The starting design was an antibody Fv modelled against the antitoxin HipB from Alteromonadales. Its light chain rested on a helix near the start of the target sequence, while the heavy chain's CDR-H3 ran along the end of that helix and the short loop after it. All structures and effects described here came from a prediction model rather than from measurements, and real binding may differ.

Target sequence: MQPALKIIGLNIKLARTKSGFSQAELADKLSVEQSYISRVESGSVAASCERIYEIIHLLGCKASDIFPESKEVETQFNRTEQ

Starting design: VH: QVQLVQSGAEVKKPGASVKVSCKASGYTFTDYAIHWVRQAPGQGLEWMGYIIPRDGATKYHQNFKDRVTMTRDTSISTAYMELSRLRSDDTAVYYCARPLNQGSGNYIFLYWGQGTTVTVSS VL: DIVMSQSPSSLSASVGDRVTITCKSSQSLLDTEANINFLAWYQQKPGKSPKLLIYWASDRASGVPDRFSGSGSGTDFTLTISSLQPEDFATYYCQQAYNGATFGQGTKLEIK

A model of the two together, with the target as the first chain:
Amino acid sequence: MQPALKIIGLNIKLARTKSGFSQAELADKLSVEQSYISRVESGSVAASCERIYEIIHLLGCKASDIFPESKEVETQFNRTEQ
Amino acid sequence: QVQLVQSGAEVKKPGASVKVSCKASGYTFTDYAIHWVRQAPGQGLEWMGYIIPRDGATKYHQNFKDRVTMTRDTSISTAYMELSRLRSDDTAVYYCARPLNQGSGNYIFLYWGQGTTVTVSS
Amino acid sequence: DIVMSQSPSSLSASVGDRVTITCKSSQSLLDTEANINFLAWYQQKPGKSPKLLIYWASDRASGVPDRFSGSGSGTDFTLTISSLQPEDFATYYCQQAYNGATFGQGTKLEIK
């Protein structure tokens, strides 16, 4: 479970939708499989930072549209008593 | 400085065809779709279709599907729209337009050509 | 096709007036996952091509004066000009960008 990856994946999906790309079209531009885009967007696979910046460039969005502020993910690292 | 420069006015008879050109400059032609929108005299705007210059893929509105052909020549950054079997109600200004974003599902038009007047009369 | 209806068809107003134009779509233009309304507004002056004013219902295009604003969501949208200037006399079109492109019939704004 990687909550930060789910947030990043959702933000990529939102930015892609905003820019008018299908998953297939984005995958084609990145020379990857559509299933890779689907897994990145669902948070099942961690894209490299290089890949995320390539996506940001293609979508014409800002890095802050994709990466949450660190405080948005800090609670995910709180210790849980068990 | 993105520009879309269209070919000049045309006068045609019913039954003929017209081919309008749209030359793009100031950006990478293969990165964005080119859409075509027309406007009859005193009327609103009507979307006709688009072409994706990188691979030539097209999508046409159902009203034009049987009569329109969109093509491009990437070597001269130029898109073309050909409308066949012209009727008097095809008299309009024809615009090419480039979307705000690169995705083929973007229908928000940031840059427009100057328009090409096509008159169809007996 | 999604039908777009504008109101009014025409209006006259004076320099300095606040002007409101409405646009209604036959289907929701809201993408609920992205929370984006796929609605644009264009200005067209006689003999000229359309100019994008507003996209995603409320975002101003680059170079568009602050007096132009867009609002609304779902099926009901509004373009507002807060203080009308002489150069604002034009025809205004709303356009859905949710599924293809469909334009409203236009609103002709006359200054006087």

Antibody residues carry H: or L: for the heavy or light chain and are numbered sequentially along each chain, while target residues have no prefix. In CDR-H3, H:G103 made a backbone-to-backbone hydrogen bond with S19, and H:S104 and H:G105 did the same with G20. H:S104 also hydrogen-bonded to E25. Just before them, H:N101 lay against S19, and H:Q102 leaned on F21 while hydrogen-bonding to K29. That lysine was also near another positive charge, H:R54 of CDR-H2. In CDR-L1, L:E33 formed a salt bridge with K13, L:A34 met T17 and L:I36 met K18, which also touched L:W56 of CDR-L2.

Each mutant was made from, and compared with, the best design so far, called the current lead. At first this was the starting design.

H:G103D, in CDR-H3, was computed to be unfavorable. The glycine had bonded to the backbone of S19, but with aspartate there the antibody could not be placed reliably on the target. Closely paired backbones leave little room, so a side chain may have been hard to accommodate.

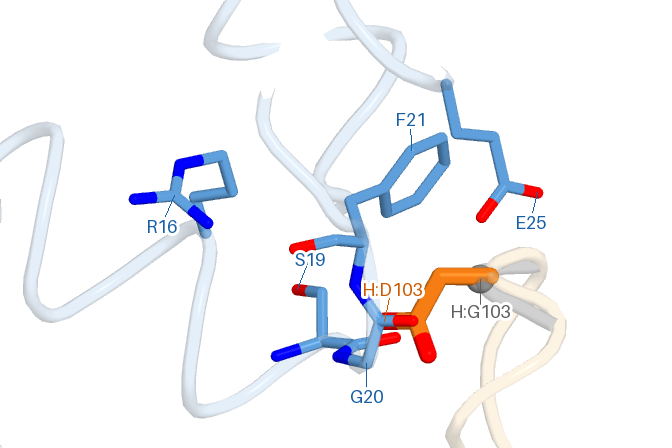
H:G103D overlaid on the earlier design's pose near target S19, G20 and E25, with the old side chain in gray, the new one in orange and target residues in blue. In every panel, a dashed line is a polar contact in that particular model; the text goes by what most predictions agree on, which may be fewer bonds.

The calculation disfavored H:G103I + L:W56M, which changed CDR-H3 and CDR-L2 together. The original residues had contacted S19 and K18, respectively, and the mutant had no dependable binding geometry. A branched isoleucine could have crowded the backbone pairing, and methionine lacks the flat ring that tryptophan offered the lysine. The two effects could not be separated.

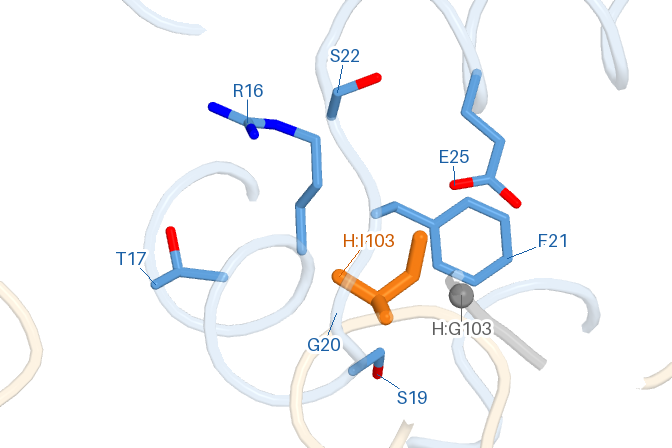
H:G103I overlaid on the earlier design's pose, with target S19, G20, F21 and E25.

H:N101E, in CDR-H3, was predicted to diminish binding. The neutral asparagine had rested on S19 at the end of the helix, whereas the glutamate mutant's position on the target was uncertain. Its greater length or its negative charge may have fitted poorly there.

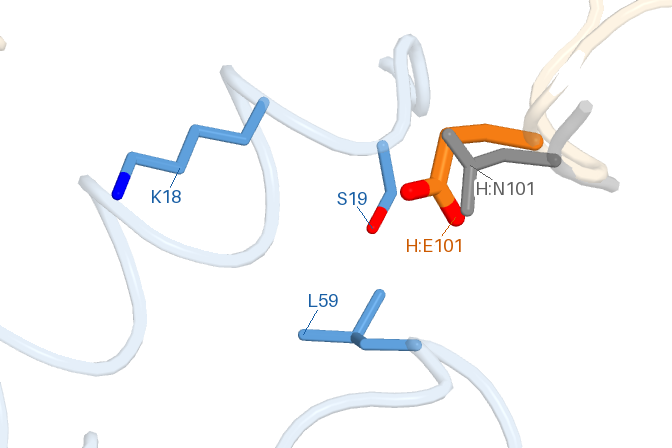
H:N101E with target K18, S19 and L59.

L:D31E, in CDR-L1, was favored by the calculation and became the current lead. Aspartate had only grazed T17, while glutamate settled against it. The two carry the same charge, so the benefit plausibly came from the reach of one extra methylene group. Elsewhere, H:Q102 lost its hydrogen bond to K29, but the mutant came out ahead even so.

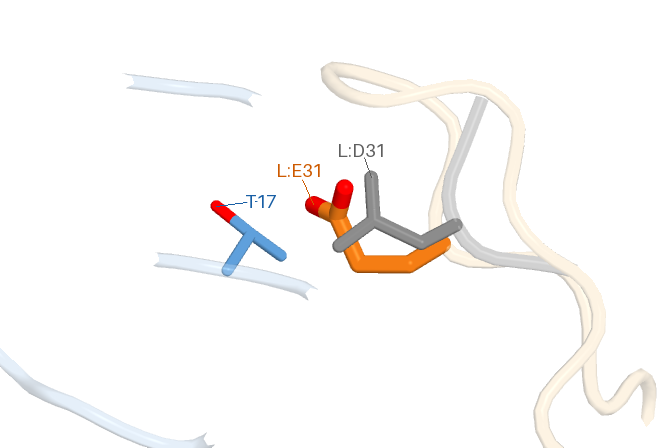
L:D31E beside target T17.

H:N101G was computed to be neutral, and the current lead kept its asparagine. Without the side chain, contact with S19 dwindled to a light touch, and L:E33 also stopped packing against K13. The asparagine's packing therefore seemed to contribute little, which suggested that the earlier trouble with glutamate came from what it introduced.

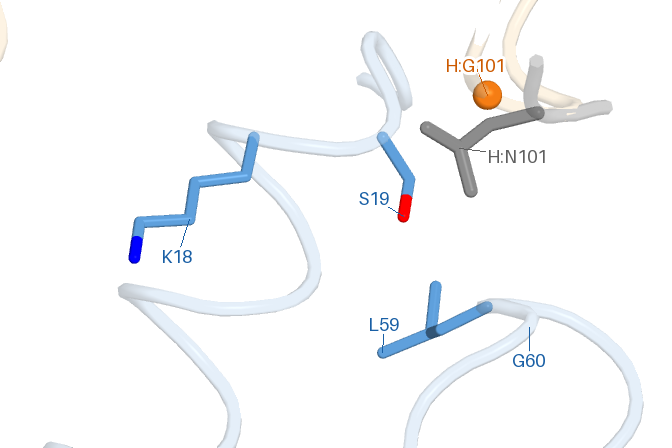
H:N101G with target K18, S19, L59 and G60.

The CDR-L1 pair L:A34V + L:I36F was predicted to boost binding, and both mutations were carried forward alongside L:D31E. In the preceding lead, the alanine had touched L14 and T17, and valine extended that contact to K13. Phenylalanine covered the same residues as isoleucine had, namely L14, T17 and K18, while nearby L:F38 lost its contact with T17.

Larger nonpolar groups may have covered this face of the helix more fully. Although lysines are charged at their tips, their hydrocarbon stems can join a leucine and a threonine methyl group in forming a greasy patch. Neither mutation was tried alone, so the credit belonged to the pair.

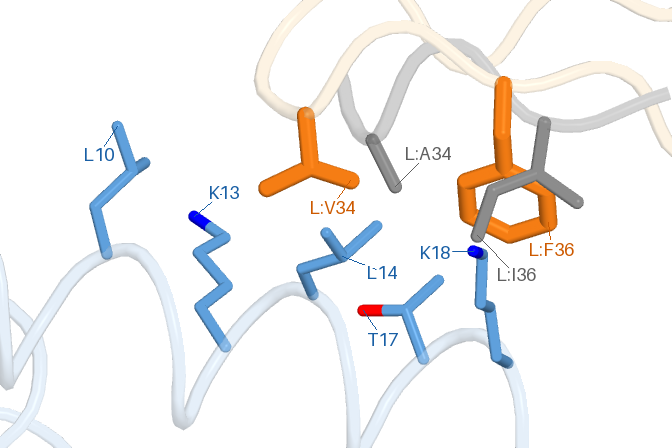
L:A34V + L:I36F with target L10, K13, L14, T17 and K18.

H:Q102Y, in CDR-H3, was strongly disfavored by the calculation. Tyrosine kept the glutamine's contact with F21 and reached L59 and G60 as well, so the contacts did not explain the drop. A rigid ring might have strained the loop, and touching more of the target was evidently no guarantee of a better fit.

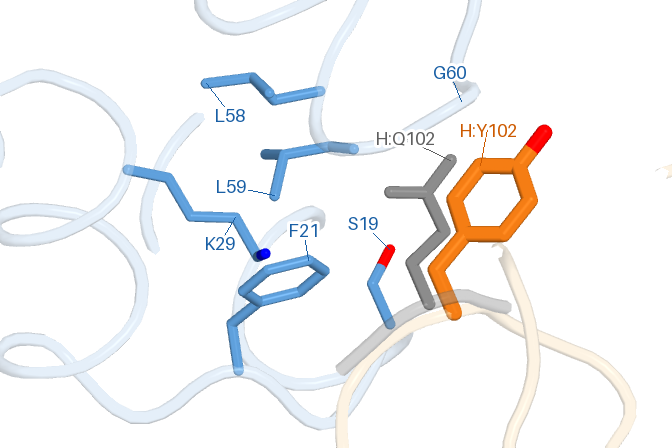
H:Q102Y with target F21, K29, L59 and G60.

H:Q102P + L:E33D was computed to be unfavorable. Both new residues kept their predecessors' contacts, with proline against F21 and aspartate still packed against K13 and salt-bridged to it. Elsewhere, L:F38 regained T17, but H:S104 lost its backbone hydrogen bond with G20. Proline restricts backbone shape and may have shifted CDR-H3, although a cost from the shorter acid in CDR-L1 could not be excluded.

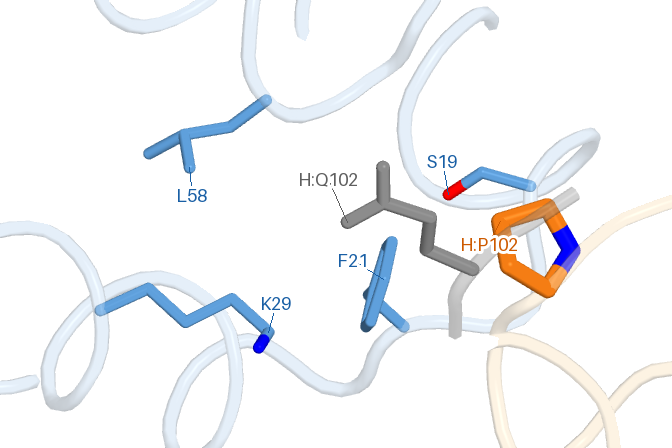
H:Q102P with target S19, F21, K29 and L58.

The charge reversal H:R54E, in CDR-H2, left predicted binding about the same and was not kept. It replaced the like-charge pairing with K29 by a salt bridge, which looked attractive on paper. However, charged groups give up favorable interactions with water when they pair, and that may have offset the gain.

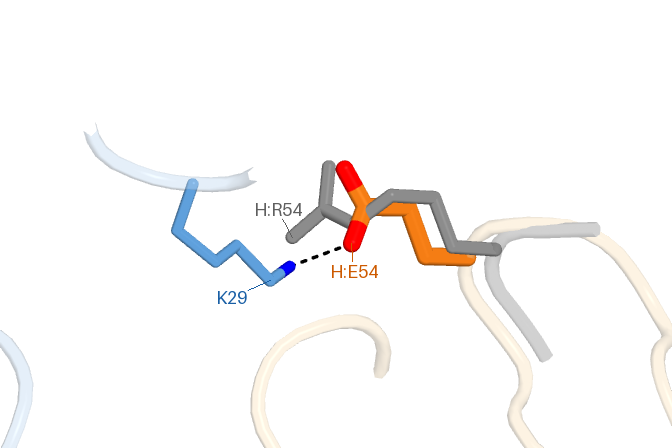
H:R54E beside target K29.

H:S104F + H:N106Y, both in CDR-H3, was predicted to diminish binding sharply. The serine had bonded to the backbone of G20 and held E25 through both its backbone and its side chain. The asparagine had hydrogen-bonded to the backbone of K18. With aromatic rings in their places, no trustworthy arrangement of the complex emerged. Lost hydrogen bonds and added bulk were both plausible causes, and neither position could be singled out.

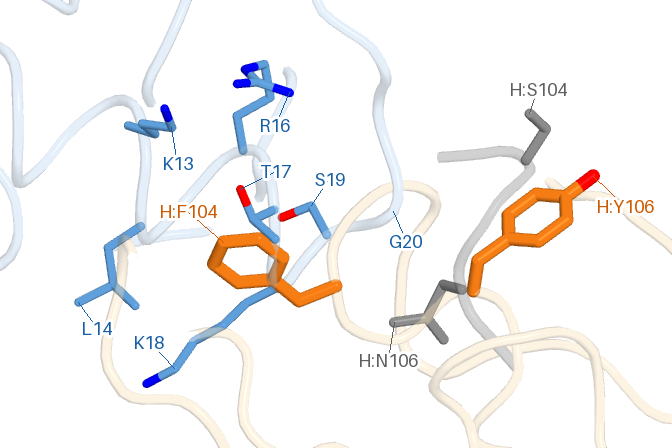
H:S104F + H:N106Y overlaid on the earlier design's pose, with target R16, T17, K18, S19 and G20.

The calculation heavily disfavored H:G105P, in the same loop. Glycine had paired with the backbone of G20, and the proline mutant could not be positioned with confidence. Proline has no backbone amide hydrogen to donate and cannot adopt many of the shapes open to glycine, so either limitation could have upset the pairing.

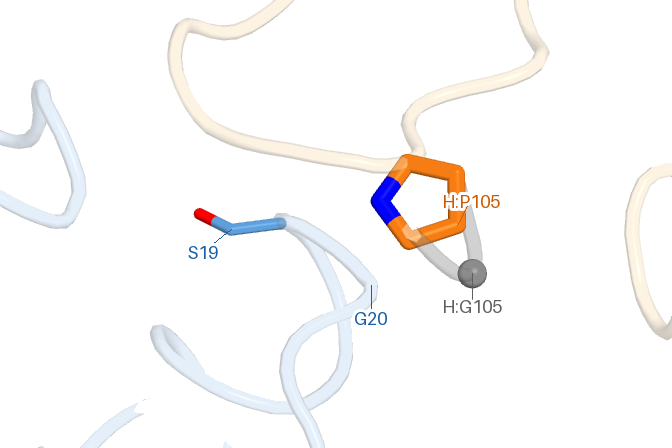
H:G105P with target S19 and G20.

H:R54H made no appreciable difference to the prediction, so the current lead stood. Histidine removed the arginine's positive charge from beside K29 but formed no lasting contact of its own. Together with the glutamate result, this suggested that the apparent repulsion cost little.

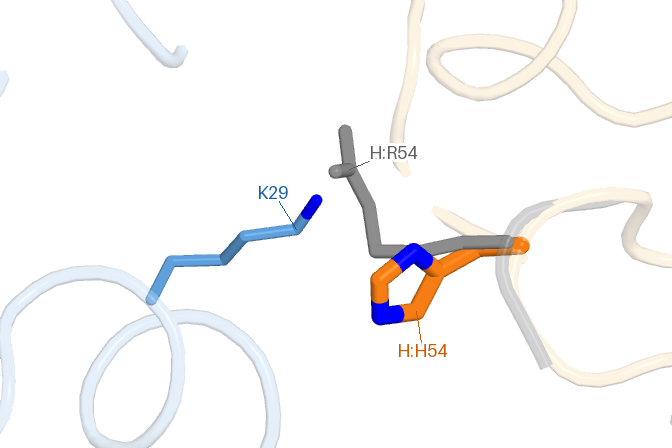
H:R54H with target K29.

L:V34L, in CDR-L1, was computed to be favorable and became the current lead. Leucine lay against K13, L14 and T17 just as valine had, while L:E33 gave up its packing against K13 but kept the salt bridge. No new partner accounted for the gain. The longer side chain may simply have filled the same patch more snugly.

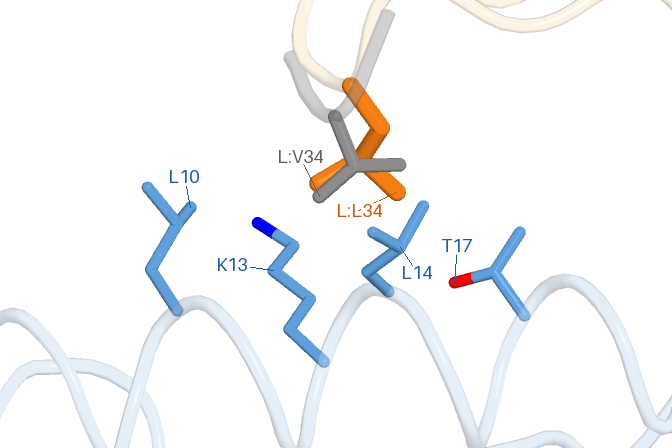
L:V34L with target L10, K13, L14 and T17.

H:G103A added just a methyl group to CDR-H3 and was predicted to diminish binding severely. Where glycine had hydrogen-bonded to S19, alanine left the model without a reliable placement, as the aspartate and isoleucine mutants had. The likeliest reading was that this position needed glycine itself, either for lack of space or for a backbone bend that other residues resist.

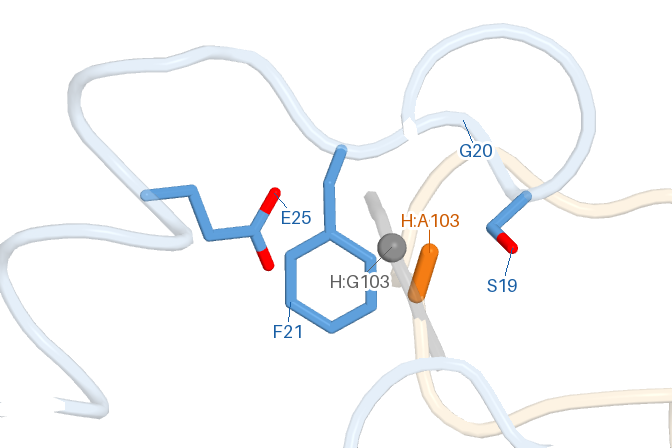
H:G103A with target S19, G20, F21 and E25.

H:R54E, now tried on the lead containing L:L34, was again computed to be neutral and was set aside. A salt bridge with K29 once more replaced the pair of positive charges, reinforcing the impression that charge at this position mattered little.

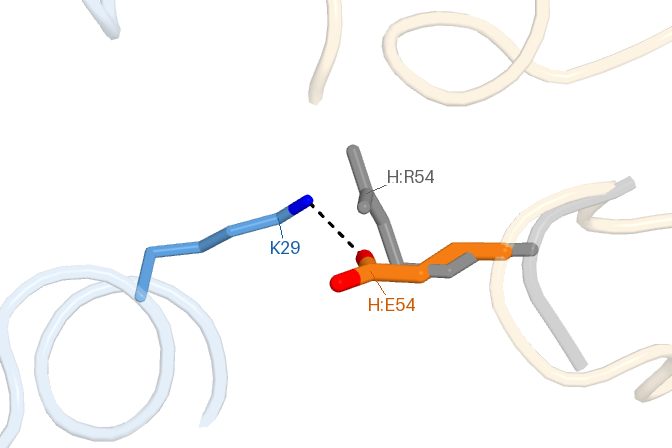
H:R54E next to target K29.

H:Q102K + L:L34V was disfavored by the calculation. Lysine rested on F21 as glutamine had, valine kept the leucine's contacts with K13, L14 and T17, and L:E33 packed against K13 again. Returning to valine undid a mutation that had been favorable by itself, which could have been enough to explain the decline. The lysine's own effect remained unresolved.

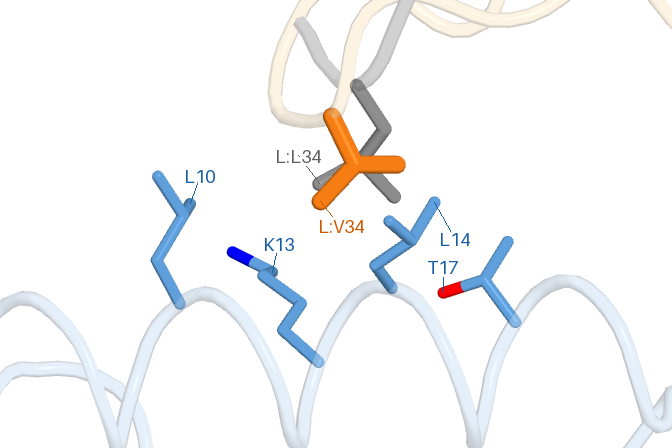
L:L34V with target L10, K13, L14 and T17.

Repeating H:N101G on the current lead left predicted binding essentially unchanged, and it was not adopted. Contact with S19 faded as before, though this time L:E33 gained packing against K13 instead of losing it. Neither contact appeared to carry much weight.

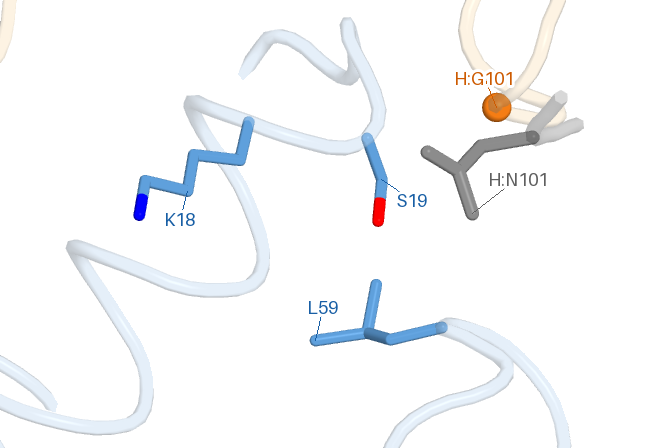
H:N101G with target K18, S19 and L59.

H:Q102V was computed to be highly unfavorable. Valine still touched F21, and L:E33 picked up packing against K13, but the backbone hydrogen bond between H:S104 and G20 disappeared, as it had in the mutant with proline here. Valine branches close to the backbone and may have distorted the loop. Tyrosine had fared badly without breaking that bond, however, so the broader inference was that this position was sensitive to side-chain shape and that contact with F21 was not sufficient.

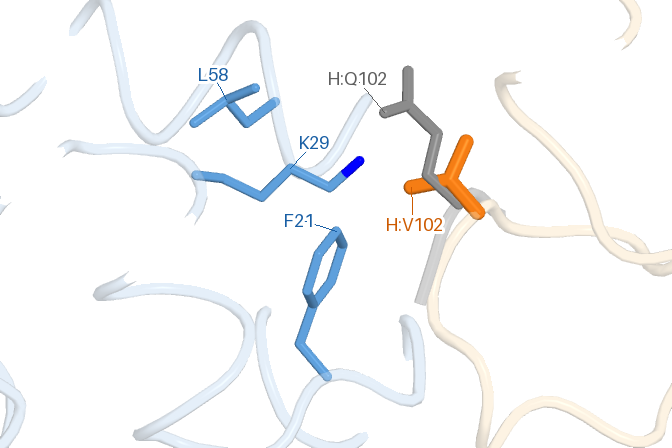
H:Q102V with target F21, K29 and L58.

The best design overall was L:D31E + L:A34L + L:I36F, with all its mutations in CDR-L1 and the heavy chain unchanged. The calculation favored it over the starting design by a wide margin, and its interface was predicted with moderate confidence.

Final design: VH: QVQLVQSGAEVKKPGASVKVSCKASGYTFTDYAIHWVRQAPGQGLEWMGYIIPRDGATKYHQNFKDRVTMTRDTSISTAYMELSRLRSDDTAVYYCARPLNQGSGNYIFLYWGQGTTVTVSS VL: DIVMSQSPSSLSASVGDRVTITCKSSQSLLETELNFNFLAWYQQKPGKSPKLLIYWASDRASGVPDRFSGSGSGTDFTLTISSLQPEDFATYYCQQAYNGATFGQGTKLEIK

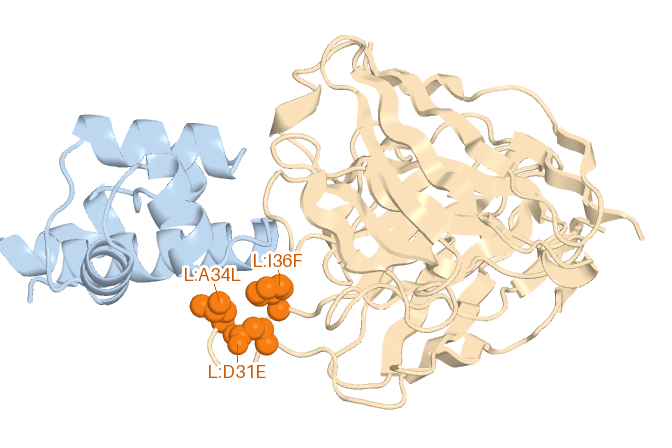
The whole final complex, with the target in pale blue, the antibody in pale orange and side chains that differ from the start as orange spheres.

Along the target helix, the predictions favored generous nonpolar coverage of K13, L14, T17 and K18. Leucine was preferred to valine at L:34, phenylalanine at L:36 was part of a favorable pair, and glutamate was preferred to the shorter aspartate at L:31. The best design also retained the L:E33 salt bridge to K13 and the L:W56 ring against K18, though neither residue was tested alone.

Around S19, G20 and E25, the predictions favored a compact CDR-H3 able to hydrogen-bond through its backbone. That meant glycine at H:103 and H:105, the small polar H:S104 and H:N106 rather than a pair of aromatics, and glutamine at H:102 against F21. The changes to avoid were added side chains at H:103, proline at H:105, tyrosine or valine at H:102, and glutamate at H:101, while altering the charge at H:54 offered no computed benefit. In the model, this target was best served by leaving that backbone pairing undisturbed and placing the extra hydrophobic bulk against the helix.